Mutating a minibinder against pyridoxine 5'-phosphate synthase

Our target was bacterial pyridoxine 5'-phosphate synthase, and the design was a minibinder of 92 residues.

The target sequence: MAELLLGVNIDHIATLRNARGTAYPDPVQAAFIAEQAGADGITVHLREDRRHITDRDVRILRQTLDTRMNLEMAVTEEMLNIACETQPHFCCLVPEKTPGSDHRRRTGRGGPARQNARCL

The starting binder: GKLSTTAVISKSDDDSTDILKIIIGEDGNPAPIEATFFAPDGEFDFDFIDRVLRPFVRFMLRNFDDYDEDFDLDRYMRRLMRRIRRLIRRHQ

Computed backbone of the complex, before any changes:
């Protein structure tokens, strides 16, 4: 695997855009800034509720990024279908984030406790 | 609004890589940019970190509703980088 020295998560740029009800700030622009600054990969999380990143954001980013896309998503049939269609460079399968859901989320010491999977 | 910055240093699961996470946002507004730097040999490139973070700080300032025209980006970055260097030394 090529060395990853800088990953940038832009989810909350989309949070601000959605809260304003406007086109700005633009997650696609933020990704471009990150890549020009030297990012090796861009991370976005497509939540089931689309609270920040939307399906359109994912589609546009996959077509415009010069670096690797890391798509974080829940393990659901819908999200797996989207990942297979999108063909991100990496998937990070996160536990289901509903209240009371049983999941294994690692905190603290070892850095990101996430699995990366490459969709074919 | 006022810029806020959080820095967290940790290690990868196999202890081979130092990880620095920088979260830059606005006080009272939870829309941060999150940059994660990986140092597989335990050595961070501070000039690179500074170069990466500057455009993000500038981008966030342009997107705040109450942009402070007197904001001194160079001074802010010098103070931020000093804090980052101190944090890394404490964990190495």
């Amino acid at each position: 695997m090529a060395e990853l020295l800088l990953g940038v998560n832009i989810d909350h740029i989309a949070t601000l855009r959605n809260a304003r009800g406007t086109a700005y700030p633009d997650p696609v622009q933020a990704a471009f800034i990150a890549e020009q600054a030297g990012a090796d990969g861009i991370t976005v999380h497509l939540r089931e509720d689309r609270r920040h990143i939307t399906d359109r954001d994912v589609r546009i980013l996959r077509q415009t990024l010069d670096t690797r896309m890391n798509l974080e998503m829940a393990v659901t049939e819908e999200m797996l279908n989207i990942a297979c269609e999108t063909q991100p460079h990496f998937c990070c399968l996160v536990p289901e984030k509903t209240p009371g859901s049983d999941h294994r989320r690692r905190t603290g010491r070892g850095g990101p406790a996430r699995q990366n999977a490459r969709c074919l | 609004g006022k810029l806020s910055t959080t820095a967290v240093i940790s290690k990868s699961d196999d202890d081979s890589t130092d990880i620095l996470k920088i979260i830059i946002g606005e006080d009272g507004n939870p829309a941060p940019i999150e940059a994660t730097f990986f140092a597989p040999d335990g050595e961070f490139d501070f000039d690179f970190i500074d170069r990466v973070l500057r455009p993000f700080v500038r981008f966030m300032l342009r997107n705040f509703d109450d942009y402070d025209e007197d904001f001194d980006l160079d001074r802010y970055m010098r103070r931020l980088m000093r804090r980052i260097r101190r944090l890394i030394r404490r964990h190495q």

Every structure and outcome here was computed, so better and worse describe predictions rather than measured affinities.

We began with A35->L, in the binder's third strand, where alanine only grazed target L6, G7 and V8. According to the prediction, this mutant bound better than the starting design. Leucine packed against L6 and V8, probably filling hydrophobic space that a methyl group could not, although binder F56 lost its contact with V8. This became the parent sequence, the one we built on.

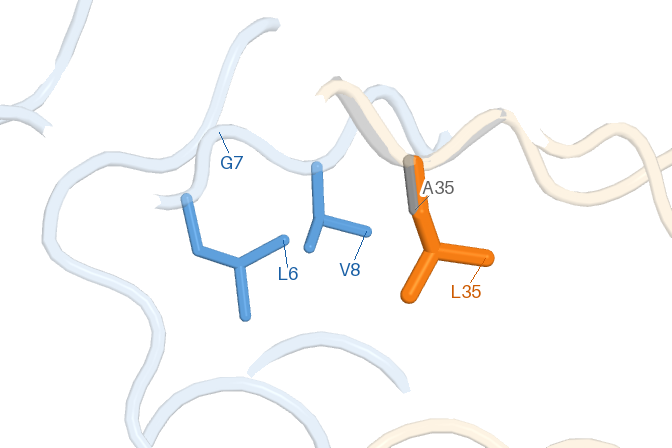
A35->L beside target L6, G7 and V8, with the old side chain gray, the new one orange and target residues blue. Throughout, dashed lines are the polar contacts of just the one model drawn; the text goes by what most predictions agree on, which may be fewer bonds.

Next came F59->E, in the binder's first helix. The phenylalanine lay against target I13, P25, Q29, A30 and I33. The change hurt predicted binding badly, and we kept the parent. The mutant could not be placed on the target with confidence, plausibly because a charged carboxylate suits this largely nonpolar patch so poorly.

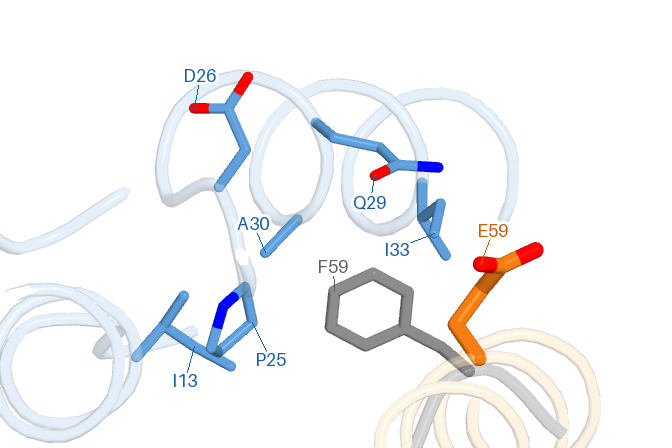
F59->E, overlaid on the parent's pose, near target I13, P25, Q29, A30 and I33.

Back in the third strand, we had T36->I, at a residue whose backbone hydrogen-bonded to that of target G7. The computed outcome was a large loss. Yet that bond survived, isoleucine reached target L120, and binder P55 gained contact with target I33. The contacts did not explain the result, and threonine stayed.

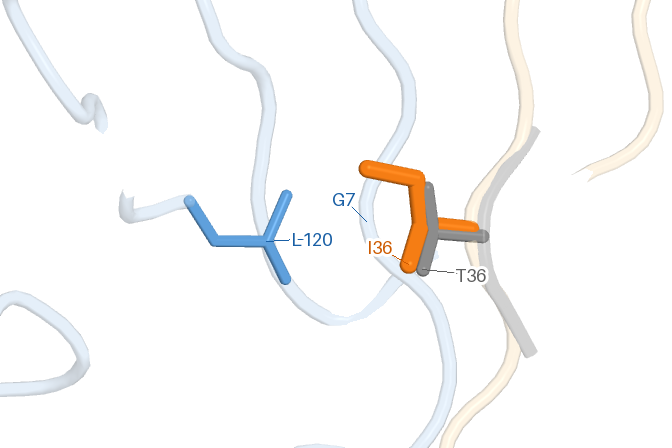
T36->I with target G7 and L120.

D65->E altered a binder loop residue that formed a salt bridge with target R20. It yielded a binder expected to grip about as firmly as the parent sequence. Glutamate only brushed R20, so the salt bridge was apparently dispensable. We kept aspartate.

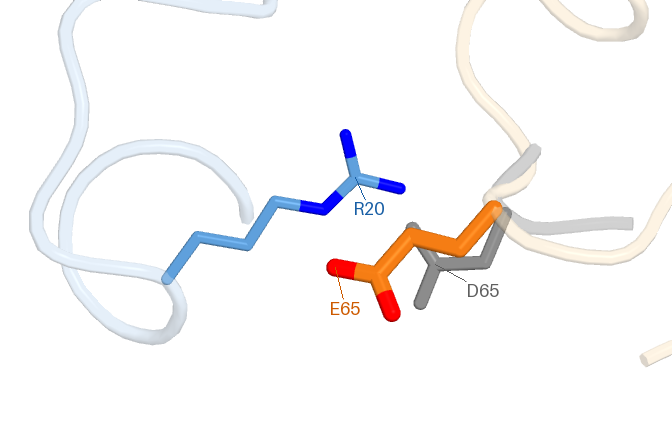
D65->E with target R20.

Now take a pair, I19->V + F48->H. Binder I19, in the second strand, had no lasting contact with the target, while F48, in the first helix, rested on target L6. The predicted bottom line was poorer binding, and neither mutation was kept. Valine made no steady contact either, and histidine gave up L6 and merely skimmed target A37. Losing that hydrophobic packing was a plausible cause, but we could not separate the two mutations.

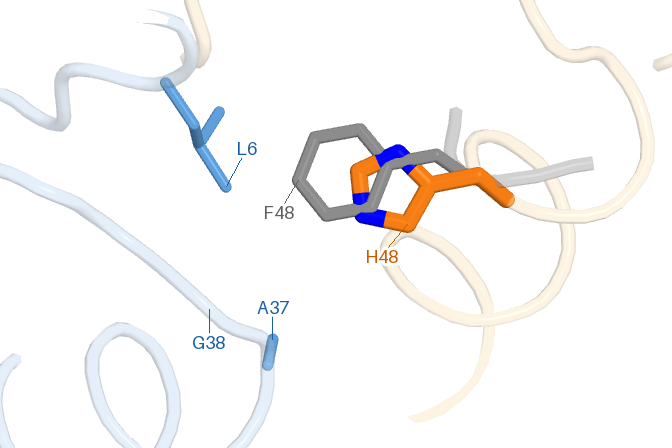
F48->H with target L6, A37 and G38.

F37->I replaced a ring in the binder's third strand that also leaned on target L6. Swapping it in left a much weaker binder in the prediction, so it was dropped. No reliable pose emerged, which suggested that being hydrophobic was not enough here and that size or shape mattered too.

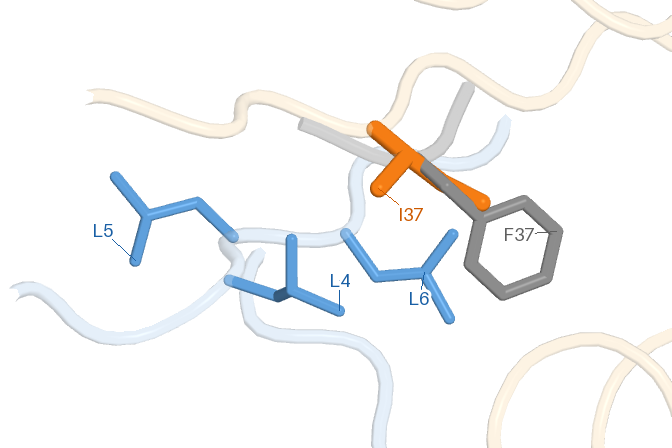
F37->I with target L4, L5 and L6.

Then came F56->T, where the binder's first helix met I33 and A34 on a target helix. According to the prediction, this mutant bound worse than the parent sequence. Threonine held no steady contact, probably being too short and polar for that surface, and binder P32 stopped packing on target I13. The parent stood.

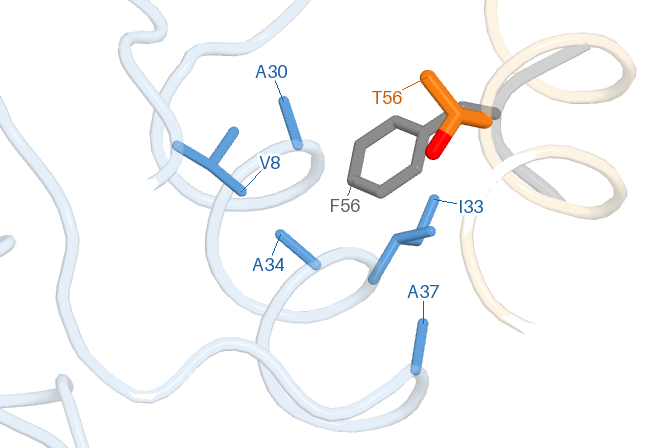
F56->T near target V8, A30, I33, A34 and A37.

With F37->H we returned to the binder ring on target L6. This change hurt computed binding severely and was discarded. Again there was no trustworthy pose. Since neither a branched aliphatic group nor a smaller polar ring would do, the position seemed to need phenylalanine's broad, nonpolar face.

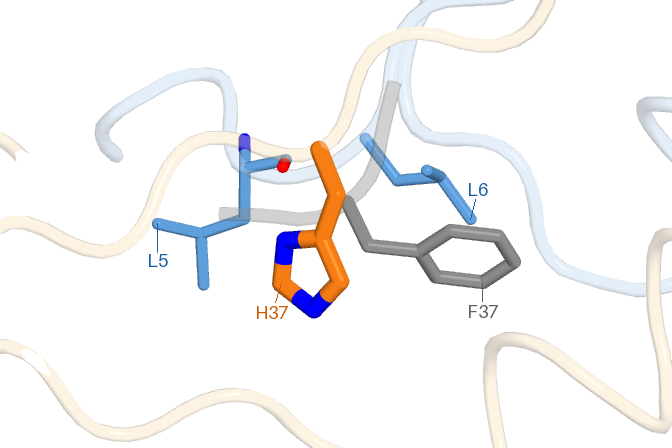
F37->H with target L5 and L6.

P32->S + F38->Y changed both ends of the binder's third strand. The proline touched target H12, I13 and L16 and made a backbone hydrogen bond with I13. The phenylalanine packed on target L4 and L5 and bonded to the L5 backbone. The predicted outcome was a large improvement, and this became the parent sequence. Serine's backbone now bonded to H12, while tyrosine kept the old ring's contacts. Binder P30, A31 and P55 picked up target T15, L16 and I33, respectively. Removing a rigid proline may have let the neighboring loop settle, but neither mutation was tested alone.

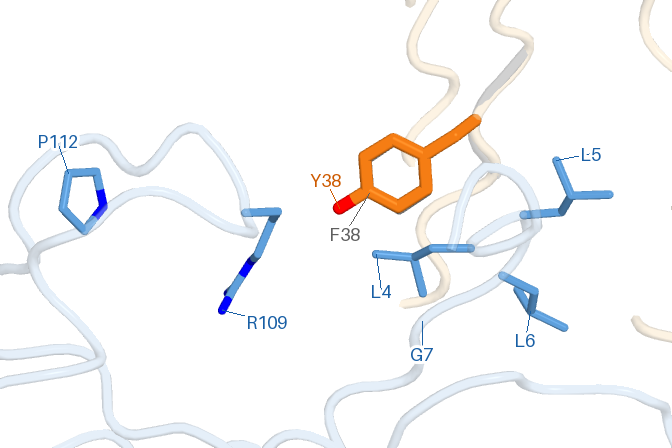
F38->Y with target L4, L5, L6, G7, R109 and P112.

F56->M revisited the binder phenylalanine lying on target I33 and A34. It yielded a binder predicted to grip more firmly than the parent sequence, and we carried it forward. Methionine kept both contacts, although binder P55 and M60 lost their packing on target I33 and I13. Perhaps a long, flexible, nonpolar chain fitted more comfortably than a rigid ring while retaining the reach that threonine lacked.

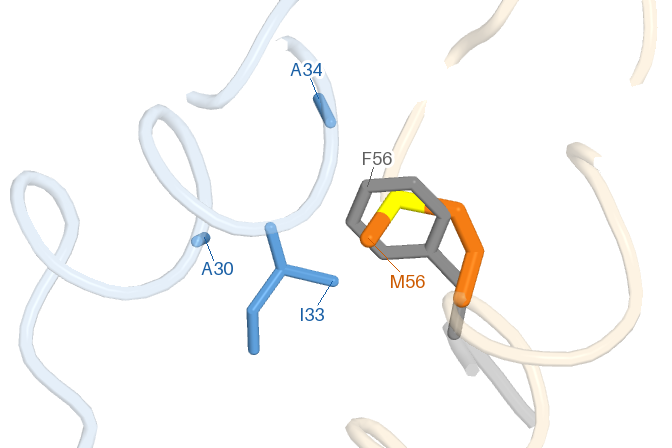
F56->M with target A30, I33 and A34.

F48->W enlarged a binder ring that now sat against target L6 and G38. The bottom line was that modelled binding was essentially unaffected. Tryptophan held L6 and traded G38 for L5, so there seemed to be room for either large aromatic. Phenylalanine stayed.

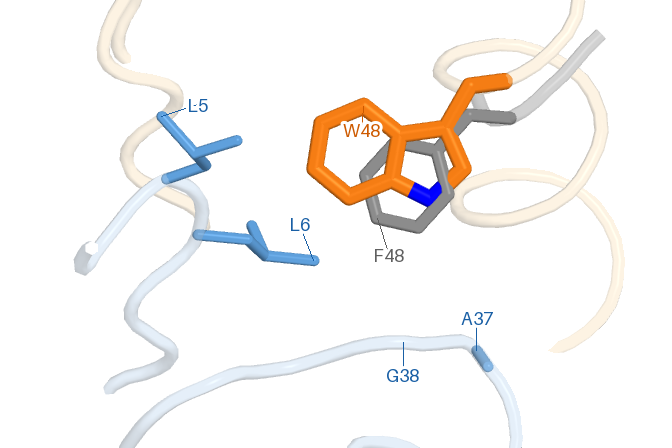
F48->W with target L5, L6, A37 and G38.

K11->R lay in the binder's first strand, where lysine had no persistent target contact. The swap left a binder predicted to be about equally good, and it was not adopted. Arginine made no such contact either, as you might expect when one positive residue replaces another away from the interface.

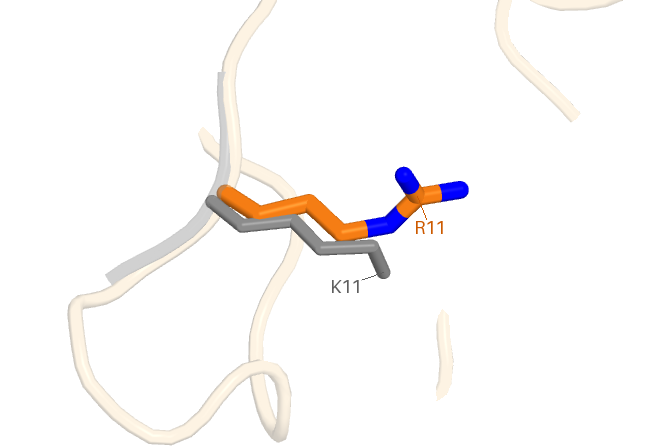
K11->R, with no target residue near enough to draw.

M60->R, in the binder's first helix, replaced a methionine that only lightly touched target I13. According to the prediction, this mutant bound far worse, so methionine remained. The binder took a different pose, with arginine making no steady contact. So light a contact hardly explained the loss, but the charge may have disturbed nonpolar packing at the interface or within the binder.

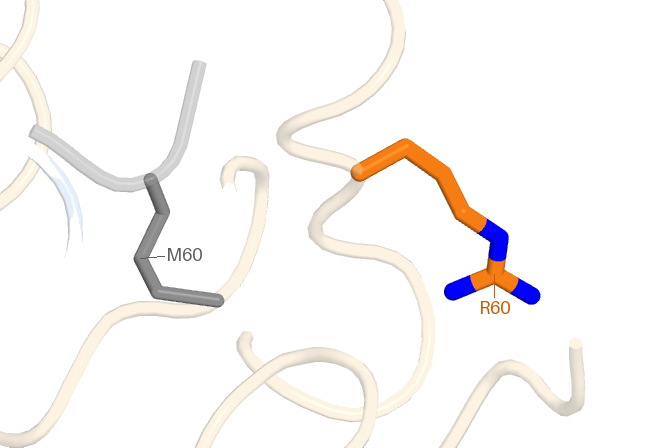
M60->R, with the parent overlaid on the mutant's pose and no target residue near enough to draw.

In the same helix we had P55->R + F59->W. The proline grazed target I33 and A37, and the phenylalanine covered the patch around target I13 and A30. Together they were about neutral for predicted binding and were not kept. Arginine packed on I33 and A37, while tryptophan held the patch except for P25. Elsewhere, binder E34 gained packing on target N9, and binder F37 and F44 on L4, while binder Y38, P40 and N63 lost theirs on L4, L5 and P25. The gains and losses may simply have cancelled.

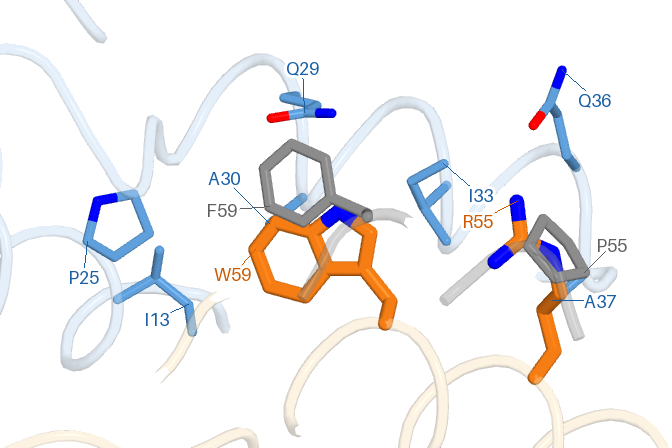
P55->R + F59->W with target I13, P25, Q29, A30, I33, Q36 and A37.

F64->L changed a binder loop residue in glancing contact with target R20. The computed outcome was no real change. Leucine was just as peripheral, suggesting that the ring added little, and the parent stood.

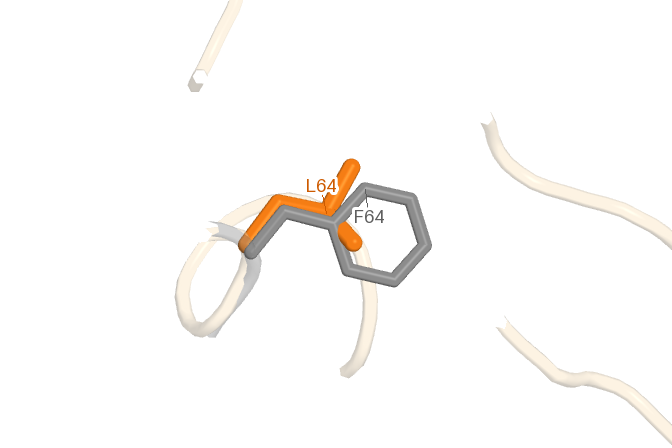
F64->L, with no target residue near enough to draw.

I33->L concerned the binder's own I33, which packed from the third strand onto target I13. It yielded a binder expected to hold about as firmly as the parent sequence. Leucine touched both target I10 and I13, and binder M60 regained I13, but binder P30 lost target T15. Either isomer seemed to suit this nonpolar spot, and we kept isoleucine.

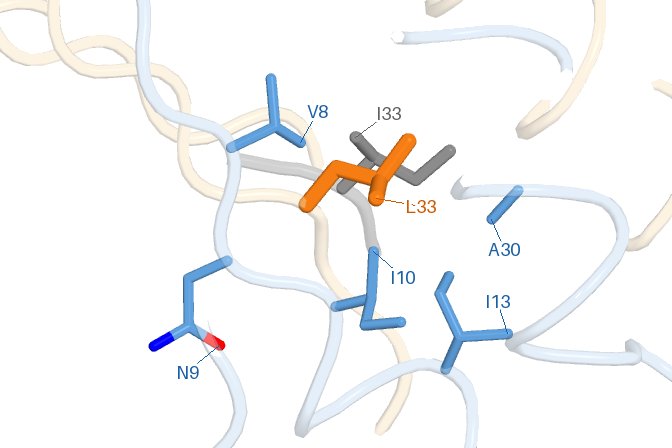
Binder I33->L with target V8, N9, I10, I13 and A30.

F59->W + F64->L combined changes to the binder ring on the target's I13 patch and the one skimming target R20. The bottom line was predicted binding much as before, so neither was adopted. Tryptophan again kept everything but P25, and leucine brushed target L16 and R20. Since F64->L alone had been neutral, tryptophan appeared acceptable where glutamate had not been.

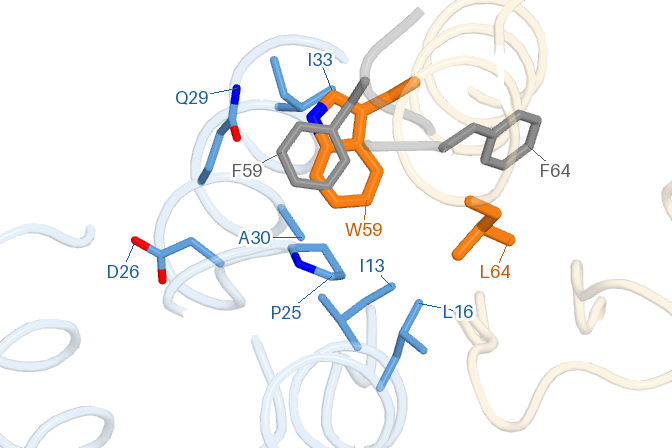
F59->W + F64->L with target I13, L16, P25, Q29, A30 and I33.

Y38->R replaced the binder tyrosine that packed on target L4 and L5 and bonded to the L5 backbone. Swapping it in left a roughly equal binder in the prediction, and tyrosine stayed. Arginine lost L4 but kept both the packing and the bond with L5, so those probably mattered more than having a ring.

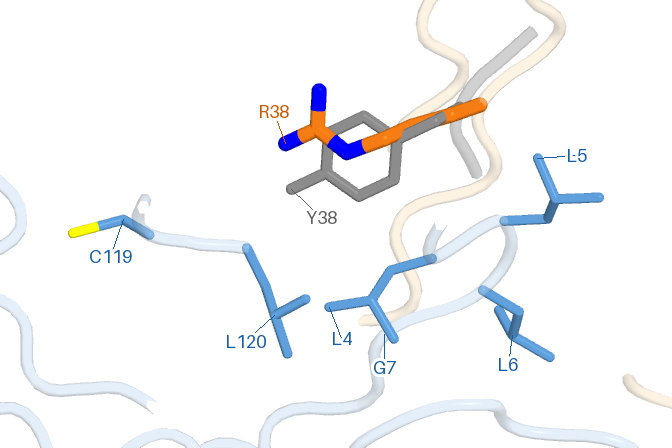
Y38->R with target L4, L5, L6, G7, C119 and L120.

That left the best design carrying P32->S + A35->L + F38->Y + F56->M, with a confidently modelled interface and far better predicted binding than the start.

Its sequence was: GKLSTTAVISKSDDDSTDILKIIIGEDGNPASIELTFYAPDGEFDFDFIDRVLRPMVRFMLRNFDDYDEDFDLDRYMRRLMRRIRRLIRRHQ

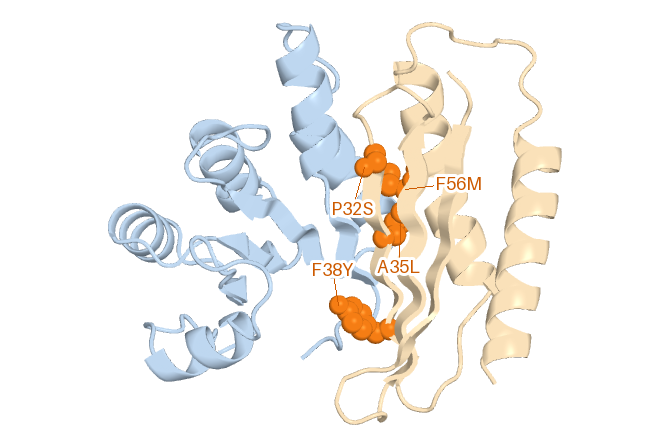
The final complex, with the target pale blue, the binder pale orange and the mutated side chains as orange spheres.

So what did this target want? The predictions favored a binder strand paired along the target's backbone, with binder E34, T36 and Y38 bonded to target N9, G7 and L5. On that strand they favored leucine at 35, phenylalanine at 37, isoleucine or leucine at 33, and serine at 32 together with tyrosine at 38, though arginine also served at 38. In the binder's helix they favored large aromatics at 48 and 59, against target L6 and the I13 patch, and methionine at 56, against target I33 and A34. Binder positions 11, 64 and 65 tolerated the conservative swaps tried. The things to avoid were glutamate at 59, arginine at 60, threonine at 56, isoleucine at 36, isoleucine or histidine at 37 and, less certainly, histidine at 48.